Mutational analysis of a minibinder designed against MnmD

The target was tRNA (5-methylaminomethyl-2-thiouridine)(34)-methyltransferase MnmD from Alcaligenaceae.

Target sequence: MSAPYVPLTPAVVDFDADGKLHHAESGDVYPLHAGSFSDREHVFLRGNGLPERWRGCDVFTICETGFGLGLNFLGLWQAWRQDPQRPSALHVVSMEAHPFTLADLSALLARYAPASLAGLARHLVEQWPTLLPGLHRLEFENGAVTLTLGFGDAQVLAPRLDARVDAFFLDAYTPEPDPGTRSAPLLRALAQLAASGATLAAGVGTEALRRALQDAGFDA

Starting binder sequence: MKKIKYRILYVVDGEYYELLIDEDDNVKMEKISDTHPVNFKDDLVDLSPEELIEEAKKAAEEQQ

Co-folded model of the target and the binder:
């Protein structure tokens, strides 16, 4: 059940007159403003009961749709480093259809990453992969923190994943206008990955989303 | 092969492969048994391993 090979189209960035970052082809605004950025990262961690929920676990796995600049990953990594009751291994899988080029990622992280994440951001940039479709395996902390970057369409990737996910970050970084980012098929595919007791947080929660999650098999 | 810089997982015809790119952009593809907790369970693309190697070489040249 293979899919046709489709080369990636990297994100192309543009700034508007207000200094907001846009995906040049879609026009969507990236959520990069410092105050709102910090609040959104807090919502995803707290929305999934972290760090408390990972304490006592040997392994904890997080699935994200929309990697963007990786600031949620960097925040998770920092929280893991700072928690003396952290799991022995933290695994993050994140799906991104239009990854930034290395040059753009480096420049944008230098401009927008909180100073507290600058060291971790440098390590991410050092390992940023060649932009090929597939699951790119990045290892940090001698393998205790892993990032699996799925480059491609989440509707194609998610049904093909094999994982047991403890926490979901849905639409965590959503510059894309694609209506499929919350489609019923995608949500059903994500539900199939859920481990017992899995939680989910979304960037913008609505009653329609909550209903769609229940129909897909999540306990919303 | 020199120090591996990039590791990409593919499933092709039901077999797990790891595409490896080293620090000098040499490309190799190997069958593996993969026990990573995040994996594929089905074929991702309709390319052969040889075709994937060729795409990787093109990408490495274009992204330098």
């Amino acid at each position: 059940m293979s899919a046709p090979y489709v080369p990636l189209t990297p994100a192309v960035v543009d700034f508007d007159a207000d200094g907001k970052l846009h995906h040049a082809e879609s026009g969507d605004v990236y959520p990069l403003h410092a105050g709102s950025f910090s609040d959104r990262e807090h919502v995803f961690l707290r929305g999934n009961g972290l760090p408390e929920r990972w304490r006592g676990c040997d392994v904890f796995t997080i699935c994200e749709t929309g990697f963007g600049l990786g600031l949620n990953f960097l925040g998770l990594w920092q929280a893991w480093r700072q928690d003396p009751q952290r799991p022995s291994a933290l695994h993050v899988v994140s799906m991104e259809a239009h990854p930034f080029t290395l040059a753009d990622l480096s420049a944008l992280l230098a401009r927008y990453a909180p100073a507290s994440l600058a060291g971790l951001a440098r390590h991410l940039v050092e390992q940023w992969p060649t932009l090929l479709p597939g699951l790119h395996r990045l290892e940090f902390e001698n393998g205790a923190v892993t990032l699996t970057l799925g480059f491609g369409d989440a509707q194609v990737l998610a049904p093909r994943l094999d994982a047991r996910v403890d926490a979901f970050f849905l639409d965590a970084y959503t510059p894309e206008p694609d209506p499929g980012t919350r489609s019923a098929p995608l949500l059903r595919a994500l539900a199939q990955l859920a481990a017992s007791g899995a939680t989910l947080a979304a960037g913008v929660g609505t009653e329609a989303l909550r209903r769609a999650l229940q129909d897909a098999g999540f306990d919303a | 092969m020199k120090k591996i810089k990039y590791r990409i997982l593919y499933v092709v015809d039901g077999e797990y492969y790891e595409l490896l790119i080293d620090e000098d952009d040499n490309v190799k593809m190997e069958k593996i048994s993969d026990t990573h907790p995040v994996n594929f369970k089905d074929d991702l693309v309709d390319l052969s391993p040889e075709e994937l190697i060729e795409e990787a070489k093109k990408a490495a040249e274009e992204q330098q």

All structures and outcomes below were computational predictions, and none was measured experimentally.

With binder Ala60 mutated to Ile, recognition of the target was predicted to improve. Both side chains only grazed target Thr130 from the binder's helix, so the contacts did not explain the gain. This variant replaced the starting design as the reference, on which further mutations were made.

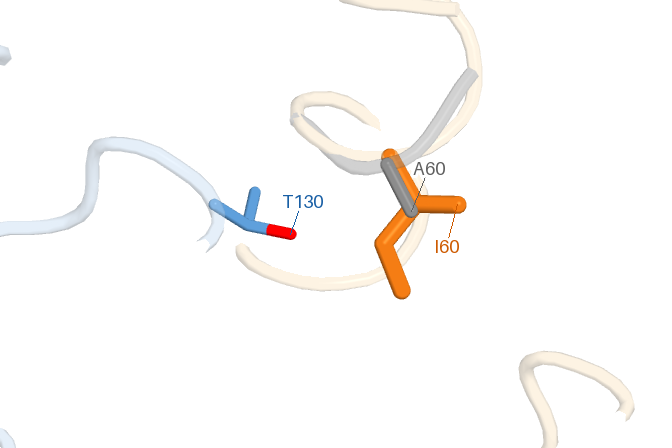
Binder Ala60 to Ile beside target Thr130, with the old side chain in gray, the new one in orange and the target in blue. The close-ups each come from a single predicted structure, whose polar contacts are dashed; the text goes by what most predictions agree on, which may be fewer bonds.

The combined substitutions Ile8 to Val, Phe40 to Val, Ala59 to Leu and Ile60 to Tyr were about neutral for predicted affinity. Binder positions 8, 59 and 60 kept their partners. In the loop, Val40 retained target Leu135 but no longer reached Leu157, Arg160 or Leu161. Binder Leu44 shifted onto target Leu135 and Arg160, perhaps compensating. The reference was kept.

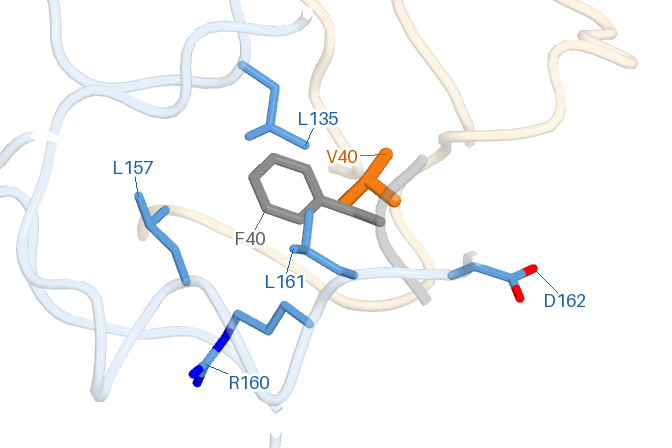
Binder Phe40 to Val with target Leu135, Leu157, Arg160 and Leu161.

The variant carrying Asp42 to Leu, Asp46 to Asn, Glu55 to Arg and Gln63 to Ile was predicted to bind far worse. Binder positions 42, 46 and 63 lost hydrogen bonds to the backbone of target Met1, Tyr5 and Leu131, respectively. These polar anchors may have mattered, although no single mutation could be blamed.

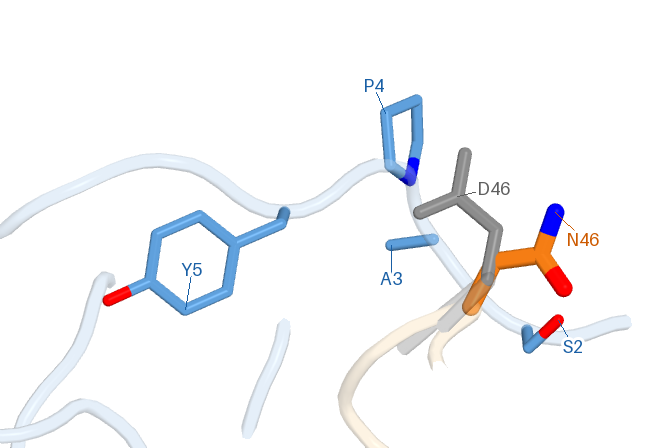
Binder Asp46 to Asn with target Ser2 through Tyr5.

Ile8 to Asn left the design a much weaker binder in the prediction. From the binder's first strand, isoleucine had rested against target Gly134 and His136. Asparagine lost the Gly134 contact and hydrogen-bonded to the backbone of target Pro133 and Leu135. Those bonds probably failed to repay the cost of withdrawing an amide from water.

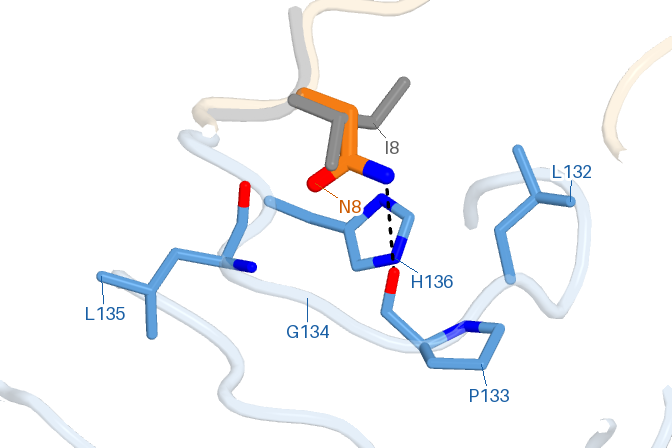
Binder Ile8 to Asn with target Leu132 through His136.

When Pro37 was changed to Asn, modelled recognition continued essentially unaltered. This binder loop position stayed against target His91 and added a hydrogen bond to it, which may merely have replaced one with water. The mutation was not retained.

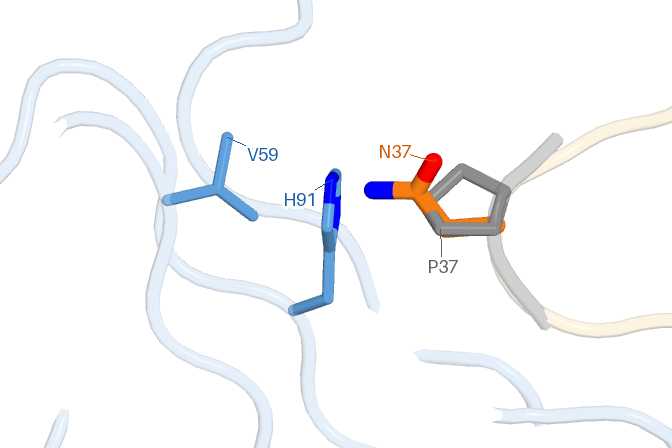
Binder Pro37 to Asn with target Val59 and His91.

The Val45 to Tyr substitution enhanced predicted affinity. Valine in the binder loop had contacted only target Tyr5, whereas tyrosine also reached target Pro133. The larger ring plausibly helped by bridging the target's N-terminal segment and the loop beside the binder's strand. This variant became the reference.

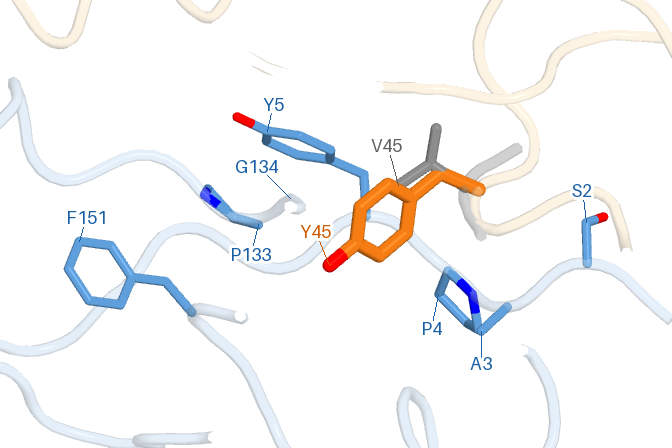
Binder Val45 to Tyr with target Tyr5, Pro133 and their neighbors.

For the Tyr10 to Phe variant, the prediction was far worse binding. Removing the hydroxyl from this binder strand residue abolished its hydrogen bond to the backbone of target Pro133, along with its packing against that proline, leaving only target Gly134. The hydroxyl therefore appeared to anchor the ring in place.

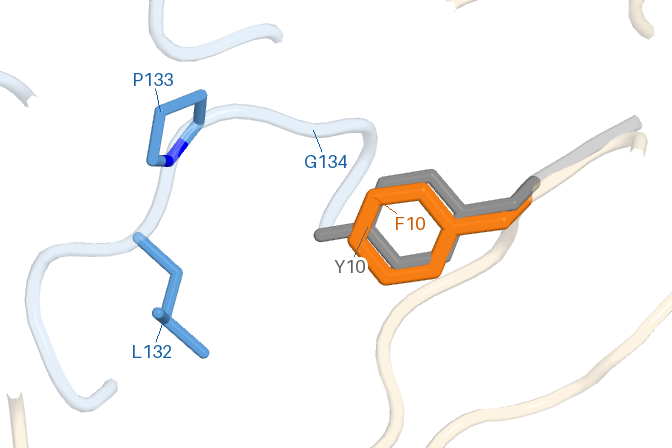
Binder Tyr10 to Phe with target Leu132, Pro133 and Gly134.

Together, Asp43 to Thr, Tyr45 to Met, Glu55 to Tyr and Gln63 to Tyr made for a much weaker predicted binder. The new helix tyrosines gained contacts, but binder Met45 lost target Tyr5 and scarcely reached Pro133. Binder Leu44 and Asp46 also lost their backbone bonds to target Ala3, suggesting that added helix packing could not offset a loosened loop.

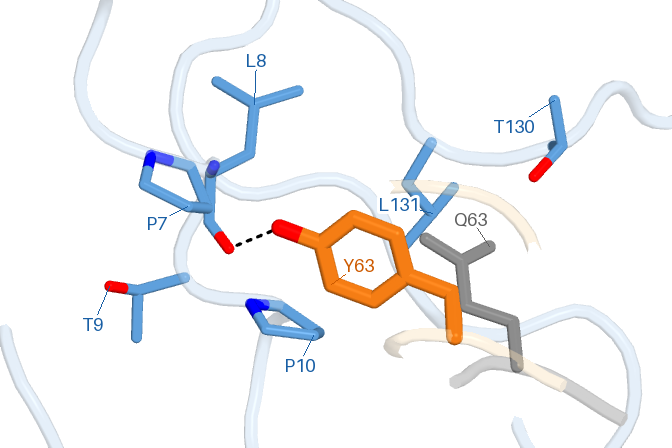
Binder Gln63 to Tyr with target Leu8, Pro10, Leu131 and their neighbors.

With Ile8 to Thr, His36 to Arg, Lys41 to Glu and Tyr45 to Phe, recognition was expected to deteriorate. Binder Arg36 lost the histidine's contact with target Arg137, and binder Glu41 lay close to target Asp162, so like charges may have repelled at both sites. Binder Thr8 and Phe45 preserved the earlier packing, although the individual effects were not separated.

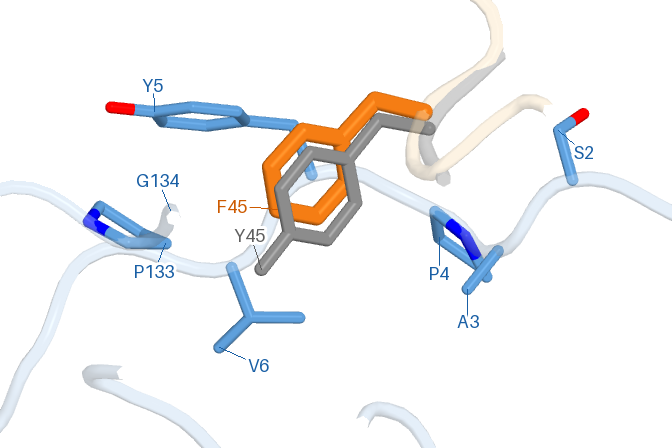
Binder Tyr45 to Phe with target Pro4, Tyr5, Pro133 and their neighbors.

The substitutions Tyr10 to Arg, Phe40 to Leu, Leu47 to Tyr and Glu55 to Ile greatly reduced computed affinity. Binder Arg10 still bonded to the backbone of target Pro133 but lacked the ring's packing against Pro133 and Gly134, while binder Leu40 lost target Leu157 and Leu161. The result was consistent with position 10 needing both ring and hydrogen bond, though the other mutations may have contributed.

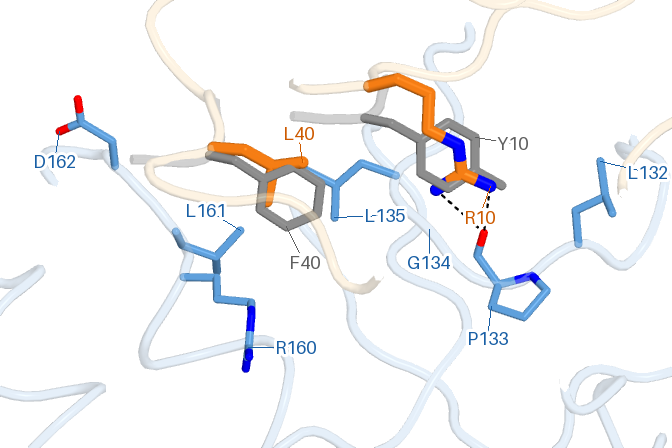
Binder Phe40 to Leu and Tyr10 to Arg with target Leu132 through Leu135 and Arg160 through Asp162.

The Asn39 to His variant was predicted to bind worse. This binder loop residue kept its backbone hydrogen bond with target Asp162, and the histidine additionally lay against that residue. The contacts offered no clear reason for the decline.

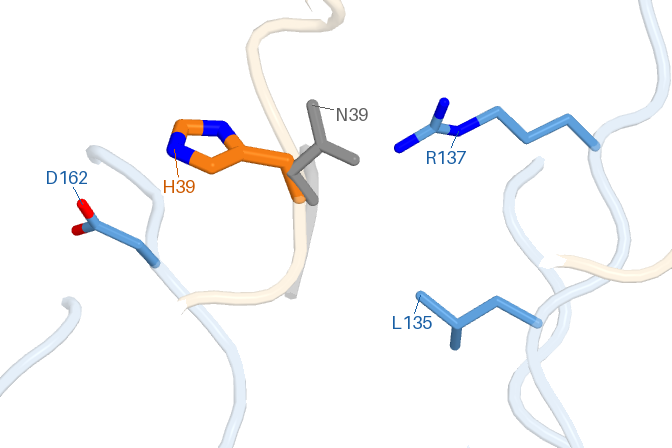
Binder Asn39 to His with target Leu135, Arg137 and Asp162.

Leu9 to Pro left the binder much weaker in modelled affinity. Leucine had joined the binder's strand to target Leu135 through a main-chain hydrogen bond. Proline touched target Leu135 and Arg137 but lost that bond. Because proline has no amide hydrogen, disrupted strand pairing was the likely cause.

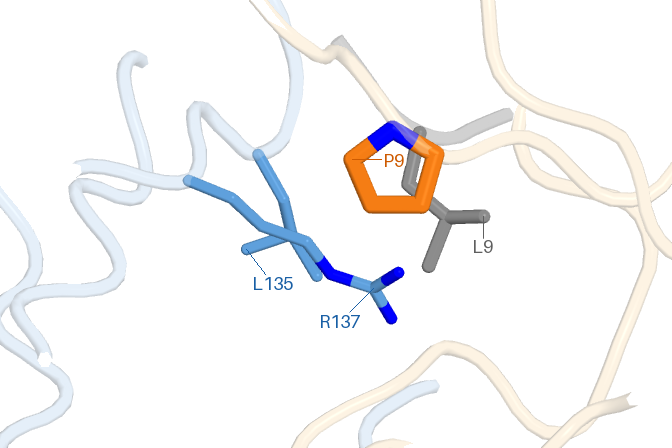
Binder Leu9 to Pro with target Leu135 and Arg137.

On mutation of Tyr6 to Glu, predicted recognition remained about the same. This binder strand position gave up target Trp128, stayed against Pro129, and formed hydrogen bonds with the backbone and side chain of target Thr130. The exchange seemed an even one, and the reference was unchanged.

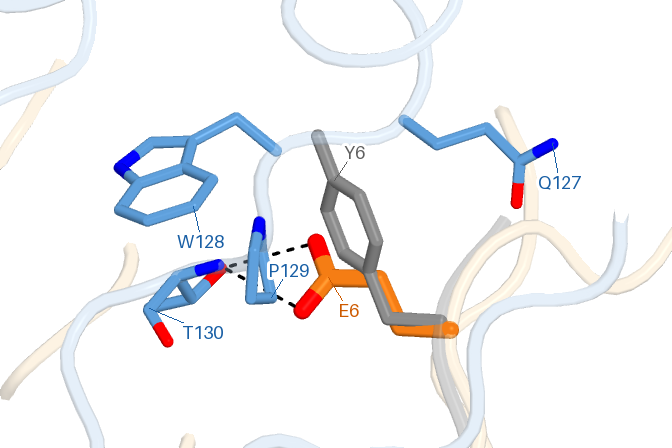
Binder Tyr6 to Glu with target Gln127 through Thr130.

The substitutions Asp43 to His, Tyr45 to Arg, Ala59 to Val and Gln63 to Phe sharply reduced predicted affinity. Binder positions 43 and 63 lost hydrogen bonds to target Arg160 and Leu131, respectively, and binder Arg45 traded packing against target Pro133 for a bond to its backbone. Binder Asp46 also lost its pairing with target Ala3. Any of these losses could have contributed.

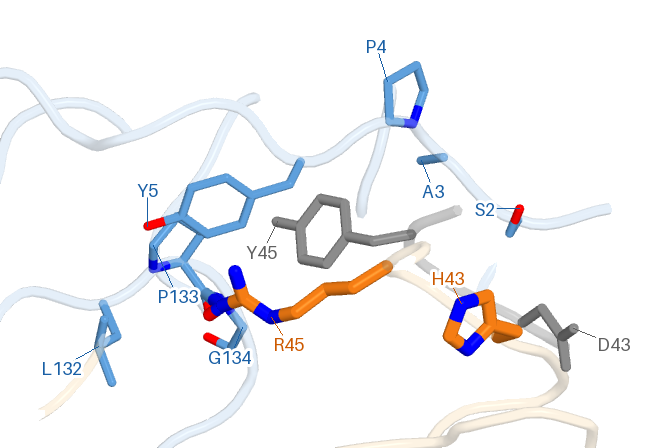
Binder Tyr45 to Arg and Asp43 to His with target Ser2 through Tyr5 and Leu132 through Gly134.

The Leu52 to Tyr variant was expected to bind about as well as the reference. This binder helix position lost contact with target Tyr5, while binder Tyr45 gained target Ala3 and Pro4, possibly balancing the loss. The mutation was not carried forward.

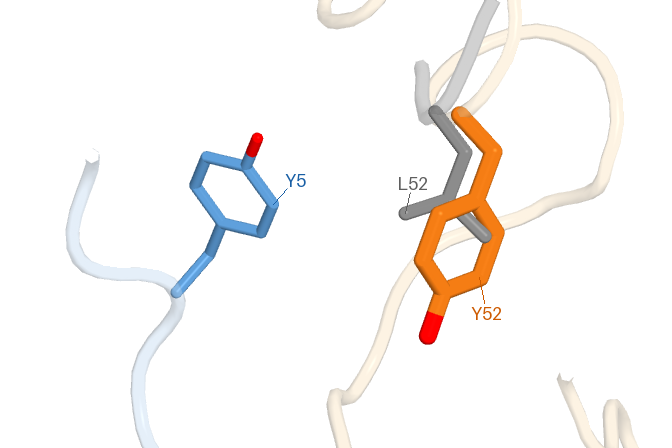
Binder Leu52 to Tyr with target Tyr5.

Tyr6 to Glu, Ile8 to Val, Phe40 to Leu and Asp42 to Glu together left the design a stronger predicted binder. Binder Asp42 had only brushed target Met1 and Arg160, whereas the longer glutamate bonded to the Met1 backbone and formed a salt bridge with Arg160. Binder Glu6 again engaged target Thr130, binder Val8 added target Leu135, and binder Leu40 retained only target Leu135 and Arg160. Since Glu6 alone had been neutral, the salt bridge was a plausible source of the gain, but it was never isolated. This variant became the reference.

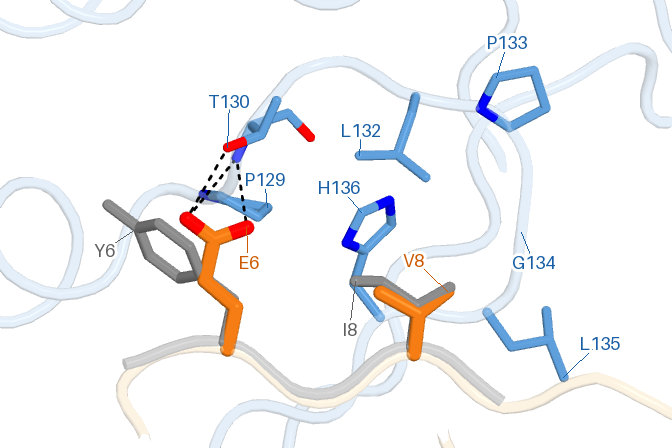
Binder Ile8 to Val and Tyr6 to Glu with target Pro129, Thr130 and Leu132 through His136.

That reference was the best design overall and was predicted to bind far better than the starting design, with a confidently modelled interface. It carried Tyr6 to Glu, Ile8 to Val, Phe40 to Leu, Asp42 to Glu, Val45 to Tyr and Ala60 to Ile.

Final binder sequence: MKKIKERVLYVVDGEYYELLIDEDDNVKMEKISDTHPVNLKEDLYDLSPEELIEEAKKAIEEQQ

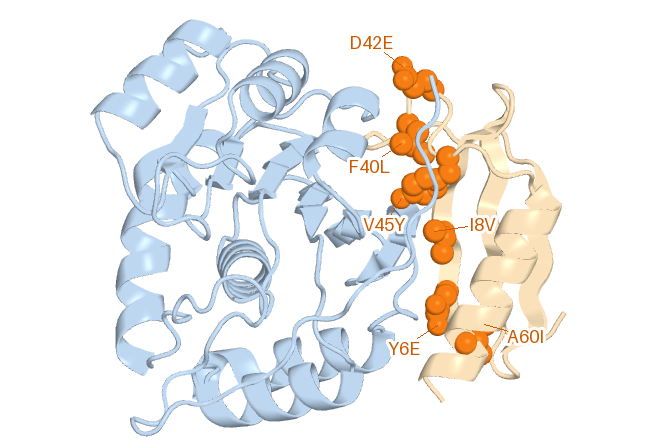
The final complex, with the target in pale blue, the binder in pale orange and side chains that differ from the start as orange spheres.

Overall, the predictions favored a binder strand paired through positions 7 and 9 with target Arg137 and Leu135, carrying a branched nonpolar residue at 8 and tyrosine at 10. In the binder loop, they favored a hydrophobic residue at 40 against target Leu135 and an aromatic ring at 45 spanning target Tyr5 and Pro133. Isoleucine was preferred to alanine at 60, for unclear reasons. Support for binder Lys41 near target Asp162, binder Glu42 near target Arg160, and binder Asp46 and Gln63 bonding to the target backbone came only from combined mutations. Binder positions 6, 37 and 52 tolerated the changes tried. The predictions disfavored asparagine at 8, proline at 9, loss of the hydroxyl at 10 and histidine at 39, as well as combinations that brought like charges together or stripped several hydrogen bonds from the target backbone.